# Reading the interface of a minibinder and a phage tail protein

The target is a tail protein from unclassified Caudoviricetes.

Target sequence: MSAVLAEELQTVYRELNKMREERDALKAKLDEVQKAQPVGWRYTSRDNPMLMSIFTEAPTQMTMTQFQVDPVYTYPTAMLLPEQVRTWQHVKSGGLYNIVGTFQIESTNRPGFLYRAQKDQTVWGRDQEEFLDGRFQRLENVLTGNFTTGREN

Starting minibinder: GKLYHLLVILPGGSVIEMSFVENENVTLESALSFLAPLIGFSKFGKDVENPPLRVENVSYEEKEKYIILTFDVITKKGEVKKVTDTRIKLN

Predicted starting complex, target first:
Amino acid sequence: MSAVLAEELQTVYRELNKMREERDALKAKLDEVQKAQPVGWRYTSRDNPMLMSIFTEAPTQMTMTQFQVDPVYTYPTAMLLPEQVRTWQHVKSGGLYNIVGTFQIESTNRPGFLYRAQKDQTVWGRDQEEFLDGRFQRLENVLTGNFTTGREN
Amino acid sequence: GKLYHLLVILPGGSVIEMSFVENENVTLESALSFLAPLIGFSKFGKDVENPPLRVENVSYEEKEKYIILTFDVITKKGEVKKVTDTRIKLN
Repeated sequence: MSAVLAEELQTVYRELNKMREERDALKAKLDEVQKAQPVGWRYTSRDNPMLMSIFTEAPTQMTMTQFQVDPVYTYPTAMLLPEQVRTWQHVKSGGLYNIVGTFQIESTNRPGFLYRAQKDQTVWGRDQEEFLDGRFQRLENVLTGNFTTGREN
Repeated sequence: GKLYHLLVILPGGSVIEMSFVENENVTLESALSFLAPLIGFSKFGKDVENPPLRVENVSYEEKEKYIILTFDVITKKGEVKKVTDTRIKLN
């Protein structure tokens, strides 16, 4: 009887520790997200929502009244820093794309990239691991004129 | 439609990027009319007493590697600030 109770207590303790570790990991991720600074802002015409640009200046009250303005973030880890906001080439088609944001995929609860085709400015979404699985190749020196961050390289 | 990649570097180092393919909904003219207030409000928006309110008279000249954009910024006090030297890089 006491050996059975000891095993049950060890099991409960292990489950509590697992839950605590998961909570602490989620809290750490939330803290990173809350400390993230926008890399730029997407300004969209209120009259024509297909007219949009990325601007490195934060909005003012004046610009917020005249434009729809949304902050643009990289993923809050170092791997989402300037290297990931560079131009990416789809290996099979040769098409050029820029990562313009991140999101959560509801069906899988996994992070995604929003990315814009340079050819026609269409915006696509894809699981980040799938995006990074080798179907896209980062182009090192094509920051000029192509990025949501607004930096010319 | 023609593919445009537009880049503007402002005096303070701020950057505006816009990419689109011309179609029935997005033309170069409409894109430039959209960009002009972004540029003008950035240039003159630090004046708290006489802020920019709108942009008028947008015109442009397309060169091989850049566009020269011209427009007027109308301020709260009614001043007209002509912007004539904006170069938009075509990448």

Every structure and change in binding described here is a computed prediction, and none has been measured.

## In and around the binder's second strand and first helix

The first candidate changes P to D at position 11, a binder loop site with no steady target contact. What is your best estimate: does this strengthen, weaken or preserve binding?

Result: Preserves it, by this prediction. The pose shifts, but D11 finds no steady partner either. The starting design remains the reference, the best design so far, on which each candidate is built.

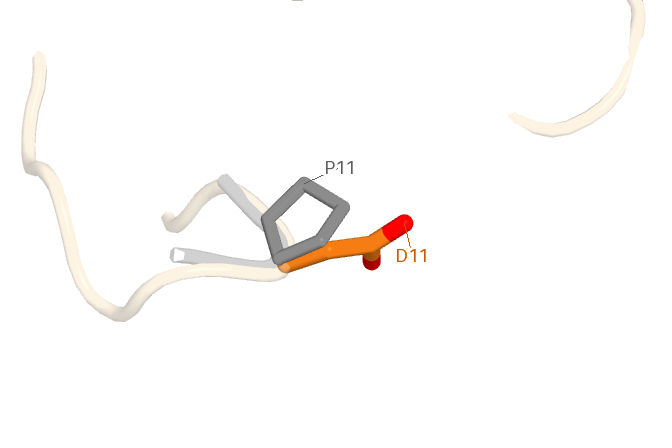
P to D at position 11, with the old side chain gray and the new one orange; target residues, blue elsewhere, are too distant to appear. Only one of the repeated predictions is pictured each time, with dashes for its possible hydrogen bonds; the text counts only contacts that most of the models share.

In the second strand, binder V15 hydrogen-bonds through its backbone to target T56. Does V to E at position 15 make a better binder than the reference?

Result: No, they are predicted to be on par. E15 keeps those bonds in a shifted pose, which probably explains the tolerance.

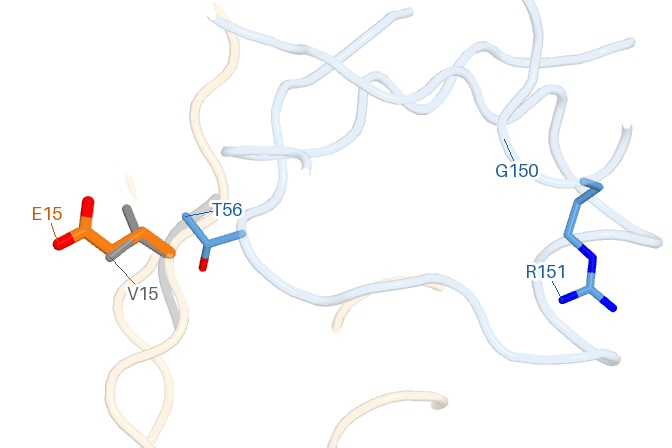
V to E at position 15, with target T56, G150 and R151.

Binder P37, in the first helix, rests against target F67. What does P to H at position 37 do to complex formation?

Result: Complex formation is predicted to be favoured, and this candidate becomes the reference. H37 only grazes F67, the pose shifts, and binder F41 loses target T63, so the contacts do not explain the gain. Replacing proline, which lacks a backbone hydrogen-bond donor, may let the helix settle better.

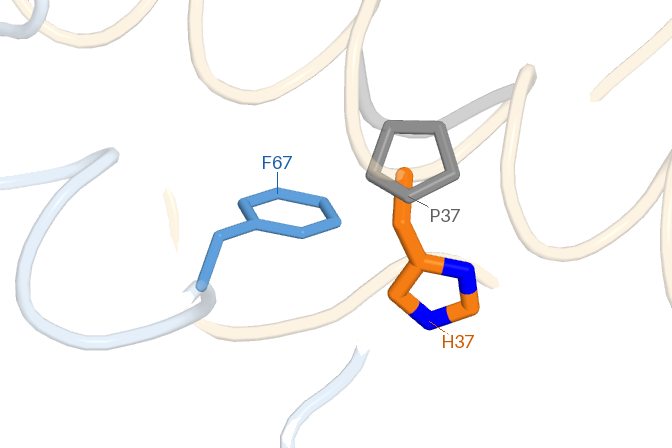
P to H at position 37, with target F67.

Further along the helix, binder F41 lies against target M62 and Q66. Is F to S at position 41 an upgrade or a downgrade?

Result: A predicted downgrade. S41 and the backbone of binder P52 hydrogen-bond to Q66, but the ring's packing is gone, and binder S14 no longer leans on target E57. The new polar contacts apparently cannot replace a large nonpolar surface against methionine.

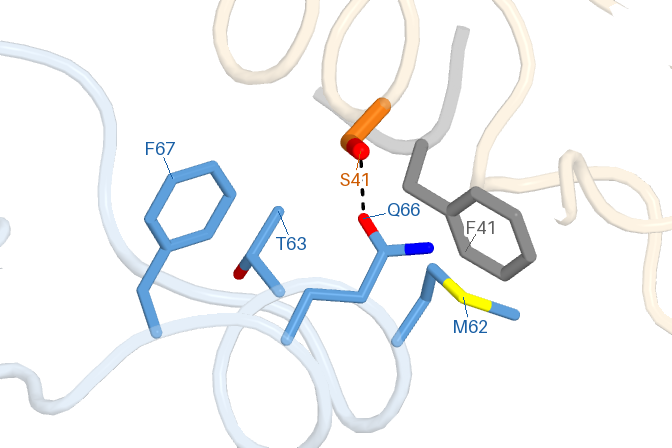
F to S at position 41, with target M62, T63, Q66 and F67.

Binder S19, in the second strand, has no lasting contact with the target. Is S to E at position 19 bad news for binding?

Result: No, the predicted news is neutral. The pose shifts and E19 forms a salt bridge with target R116. The attraction may only repay the cost of drawing both charges away from water.

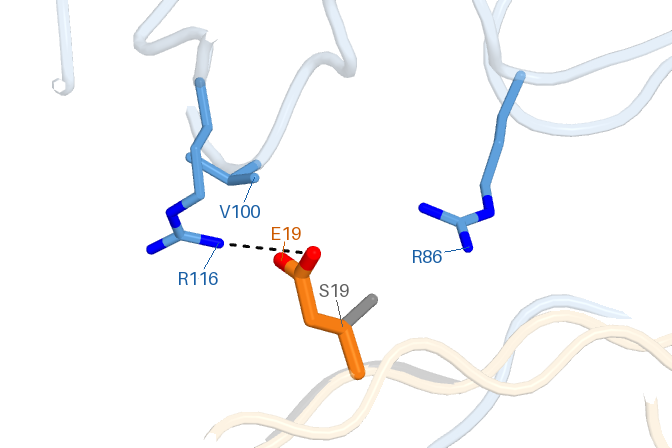
S to E at position 19, with target R86, V100 and R116.

Back in the helix, binder S42 touches target F55 and hydrogen-bonds to target E57. Would you label S to T at position 42 a gain, a loss or neutral?

Result: Neutral, as modelled. T42 stays against F55 but gives up the hydrogen bond, suggesting that this bond is dispensable.

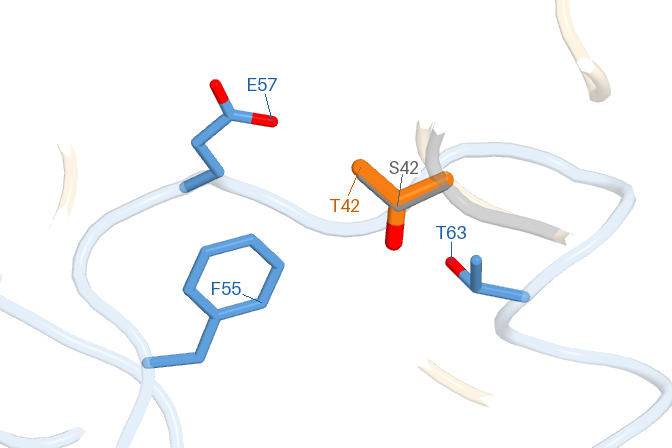
S to T at position 42, with target F55, E57 and T63.

From the second strand, binder S14 both touches target E57 and hydrogen-bonds to it. Do you expect S to V at position 14 to strengthen, weaken or preserve binding?

Result: Weakens it, by this prediction. V14 has no hydroxyl for E57 and sits against target F55 instead. Binder K46 gains a salt bridge with E57, while binder F34 loses target S53. A hydrogen bond to E57 seems to matter more from position 14 than from position 42.

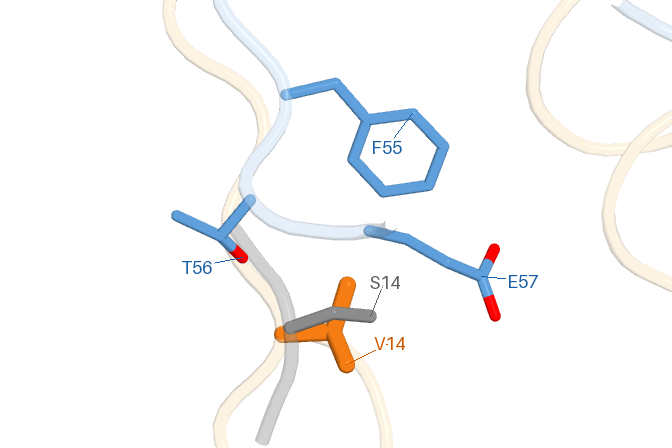
S to V at position 14, with target F55, T56 and E57.

## Along the target strand from M52 to F55

Binder F34, in the first helix, nestles among target Y43, T44, S45, L51, M52, S53 and F67. Does F to T at position 34 give a better binder than the reference?

Result: No, it is predicted to be a poorer one. T34 keeps only L51 and F67. In the shifted pose, binder H37 and F41 pick up target F67 and T63 respectively, but binder M18 loses L51. Threonine is probably too small to fill the ring's place.

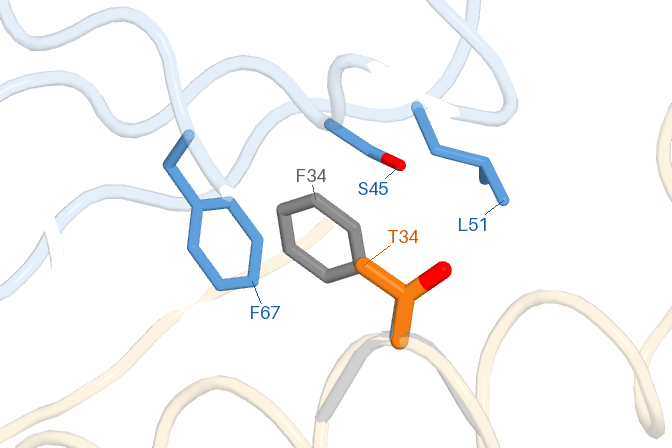
F to T at position 34, with target S45, L51 and F67.

Return to binder V15 and its backbone bonds to target T56. How does V to G at position 15 affect complex formation?

Result: Complex formation is predicted to be disfavoured. The pose shifts, yet the bonds survive, so they do not account for the loss. Since glutamate is tolerated here, a plausible cause is glycine's flexibility, which makes a strand costlier to hold in shape.

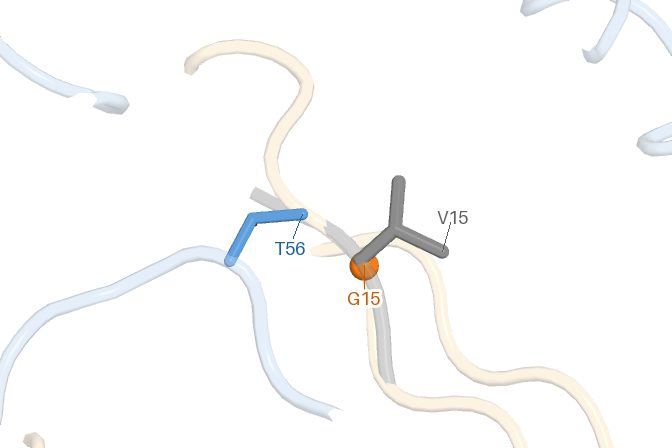
V to G at position 15, with target T56.

On the same strand, binder M18 lies across target L51, M52 and S53. Is M to I at position 18 an upgrade or a downgrade?

Result: A large predicted downgrade. The complex cannot be modelled with confidence, so there are no new contacts to interpret. Isoleucine is also hydrophobic, but it branches near the backbone and may not fit where slender, flexible methionine does.

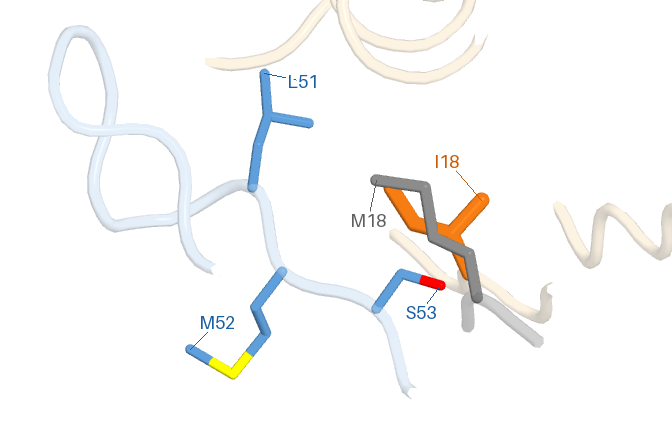
M to I at position 18, with target L51, M52 and S53.

Binder L10, in the first strand, leans on target F55. Does L to Y at position 10 spell trouble for binding?

Result: No, predicted binding stays about the same. Y10 has no steady contact in the shifted pose, and binder S42 loses target F55 and E57. Binder E17 gains a backbone hydrogen bond to target S53, which may compensate.

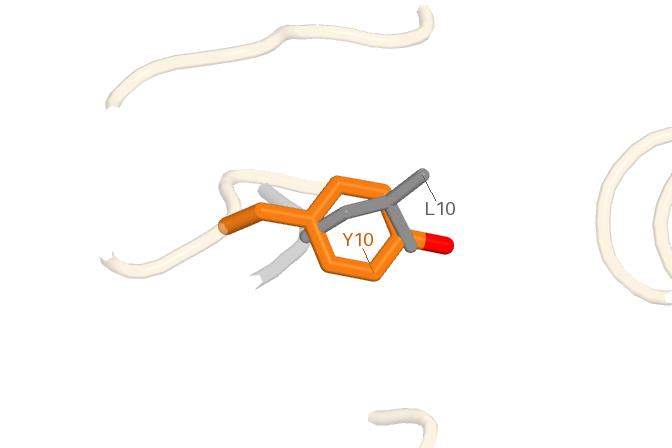
L to Y at position 10, with no target residue near enough to draw.

## The binder's sixth strand and loops

Binder R87, in the sixth strand, makes no steady contact with the target. Is R to V at position 87 a gain, a loss or neutral?

Result: A large predicted gain, and this candidate, which retains H37, becomes the reference. V87 has no steady contact either, but the pose shifts: binder L7 now meets target V85, and binder I9 meets target I99 and T102. The effect appears indirect. Valine suits strands and may steady the binder's sheet in a way that allows this extra packing, though removing the charge could also contribute.

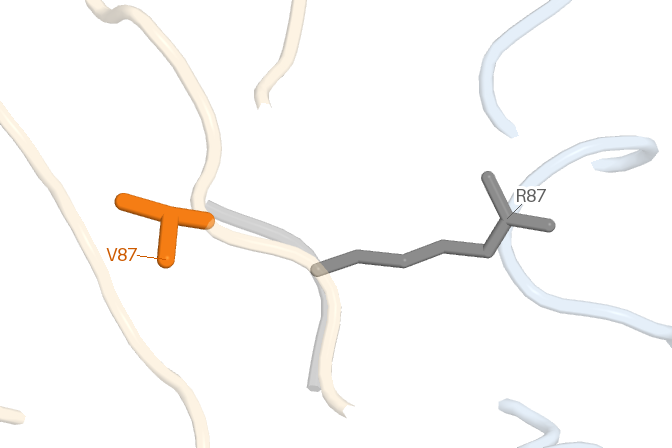
R to V at position 87, with no target residue near enough to draw.

Binder K46, in a loop, only brushes target T60. Would K to L at position 46 strengthen, weaken or preserve binding?

Result: Preserves it, by the computed estimate. L46 also just skims T60, probably burying too little surface for its hydrophobic character to help.

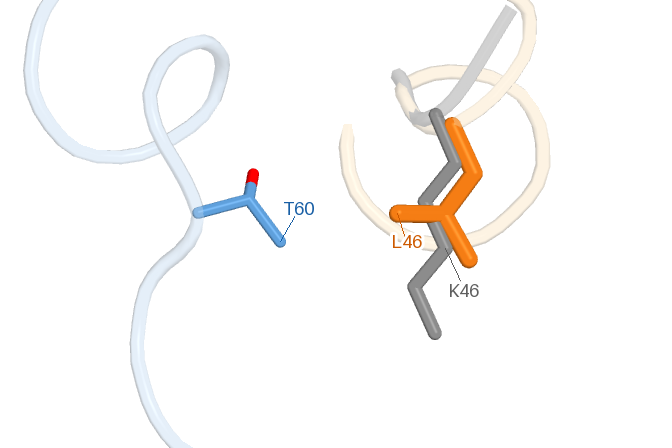
K to L at position 46, with target T60.

In another loop, binder K63 forms a salt bridge with target E129. Does K to S at position 63 improve on the reference?

Result: No, the two are predicted to be level. S63 has no steady target contact, so the lost bridge seems to contribute little, much like the one gained at binder position 19.

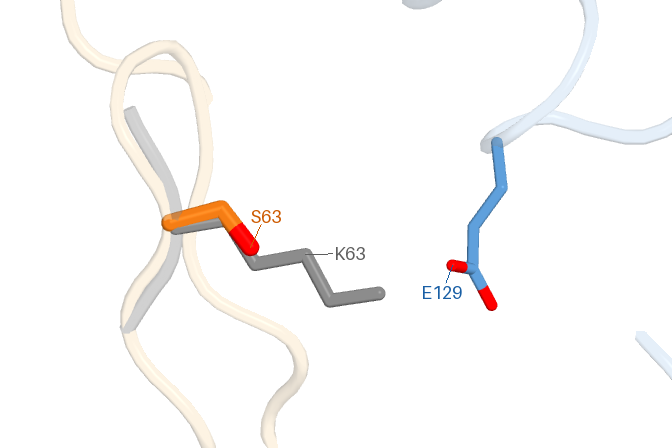
K to S at position 63, with target E129.

## The target surface facing the first helix

Consider binder F34 again, set among target Y43, T44, S45, L51, M52, S53 and F67. What do you predict for complex formation with F to R at position 34?

Result: Complex formation is predicted to be disfavoured. R34 keeps S45, L51 and F67, and adds a salt bridge to target D47 and a hydrogen bond to target Q66. Binder H37 settles against Q66 and F67, but binder M18 loses L51 and M52, and binder S30 loses L51. Together with the threonine result, this suggests that the site prefers a broad nonpolar ring, for which length and charge are poor substitutes.

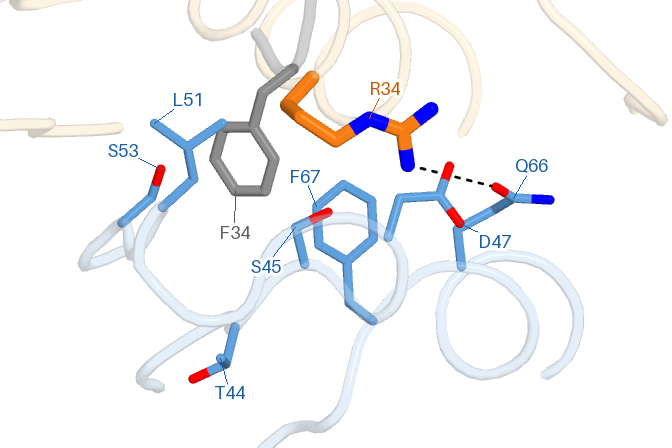
F to R at position 34, with target T44, S45, D47, L51, S53, Q66 and F67.

## The whole interface

The best design carries two mutations, P to H at position 37 and R to V at position 87. It is predicted to bind far better than the start, with a confidently modelled interface.

Final sequence: GKLYHLLVILPGGSVIEMSFVENENVTLESALSFLAHLIGFSKFGKDVENPPLRVENVSYEEKEKYIILTFDVITKKGEVKKVTDTVIKLN

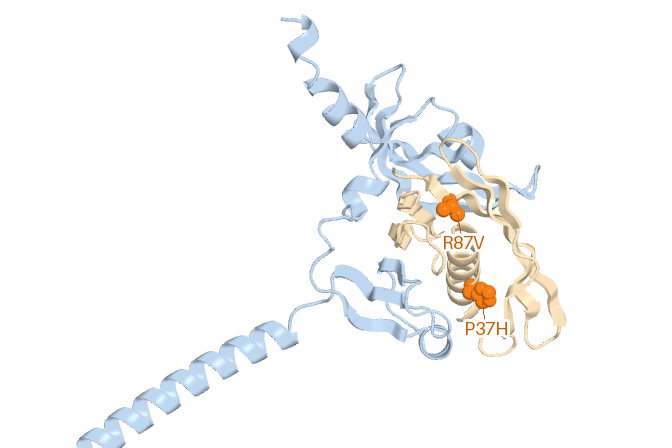
The final complex, with the target pale blue, the binder pale orange and the mutated side chains at positions 37 and 87 as orange spheres.

What does this target want from a binder? The predictions favour aromatic rings at binder positions 34 and 41, the former near target L51 and F67, the latter against target M62 and Q66. Along the binder's second strand, they favour a small hydrogen-bond donor at 14 for target E57, valine or glutamate over glycine at 15, and methionine at 18 against target L51 to S53.

They also favour histidine over proline at binder position 37 and valine over arginine at 87, probably for indirect reasons. With V87, the binder's hydrophobic L7 and I9 reach the target surface around V85, I99 and T102.

The predictions argue against trading either ring for a polar side chain, putting valine at 14 and, above all, putting isoleucine at 18. Adding a salt bridge at binder position 19 or removing one at 63 makes little predicted difference, so well-fitted packing and a steady backbone appear to deserve priority.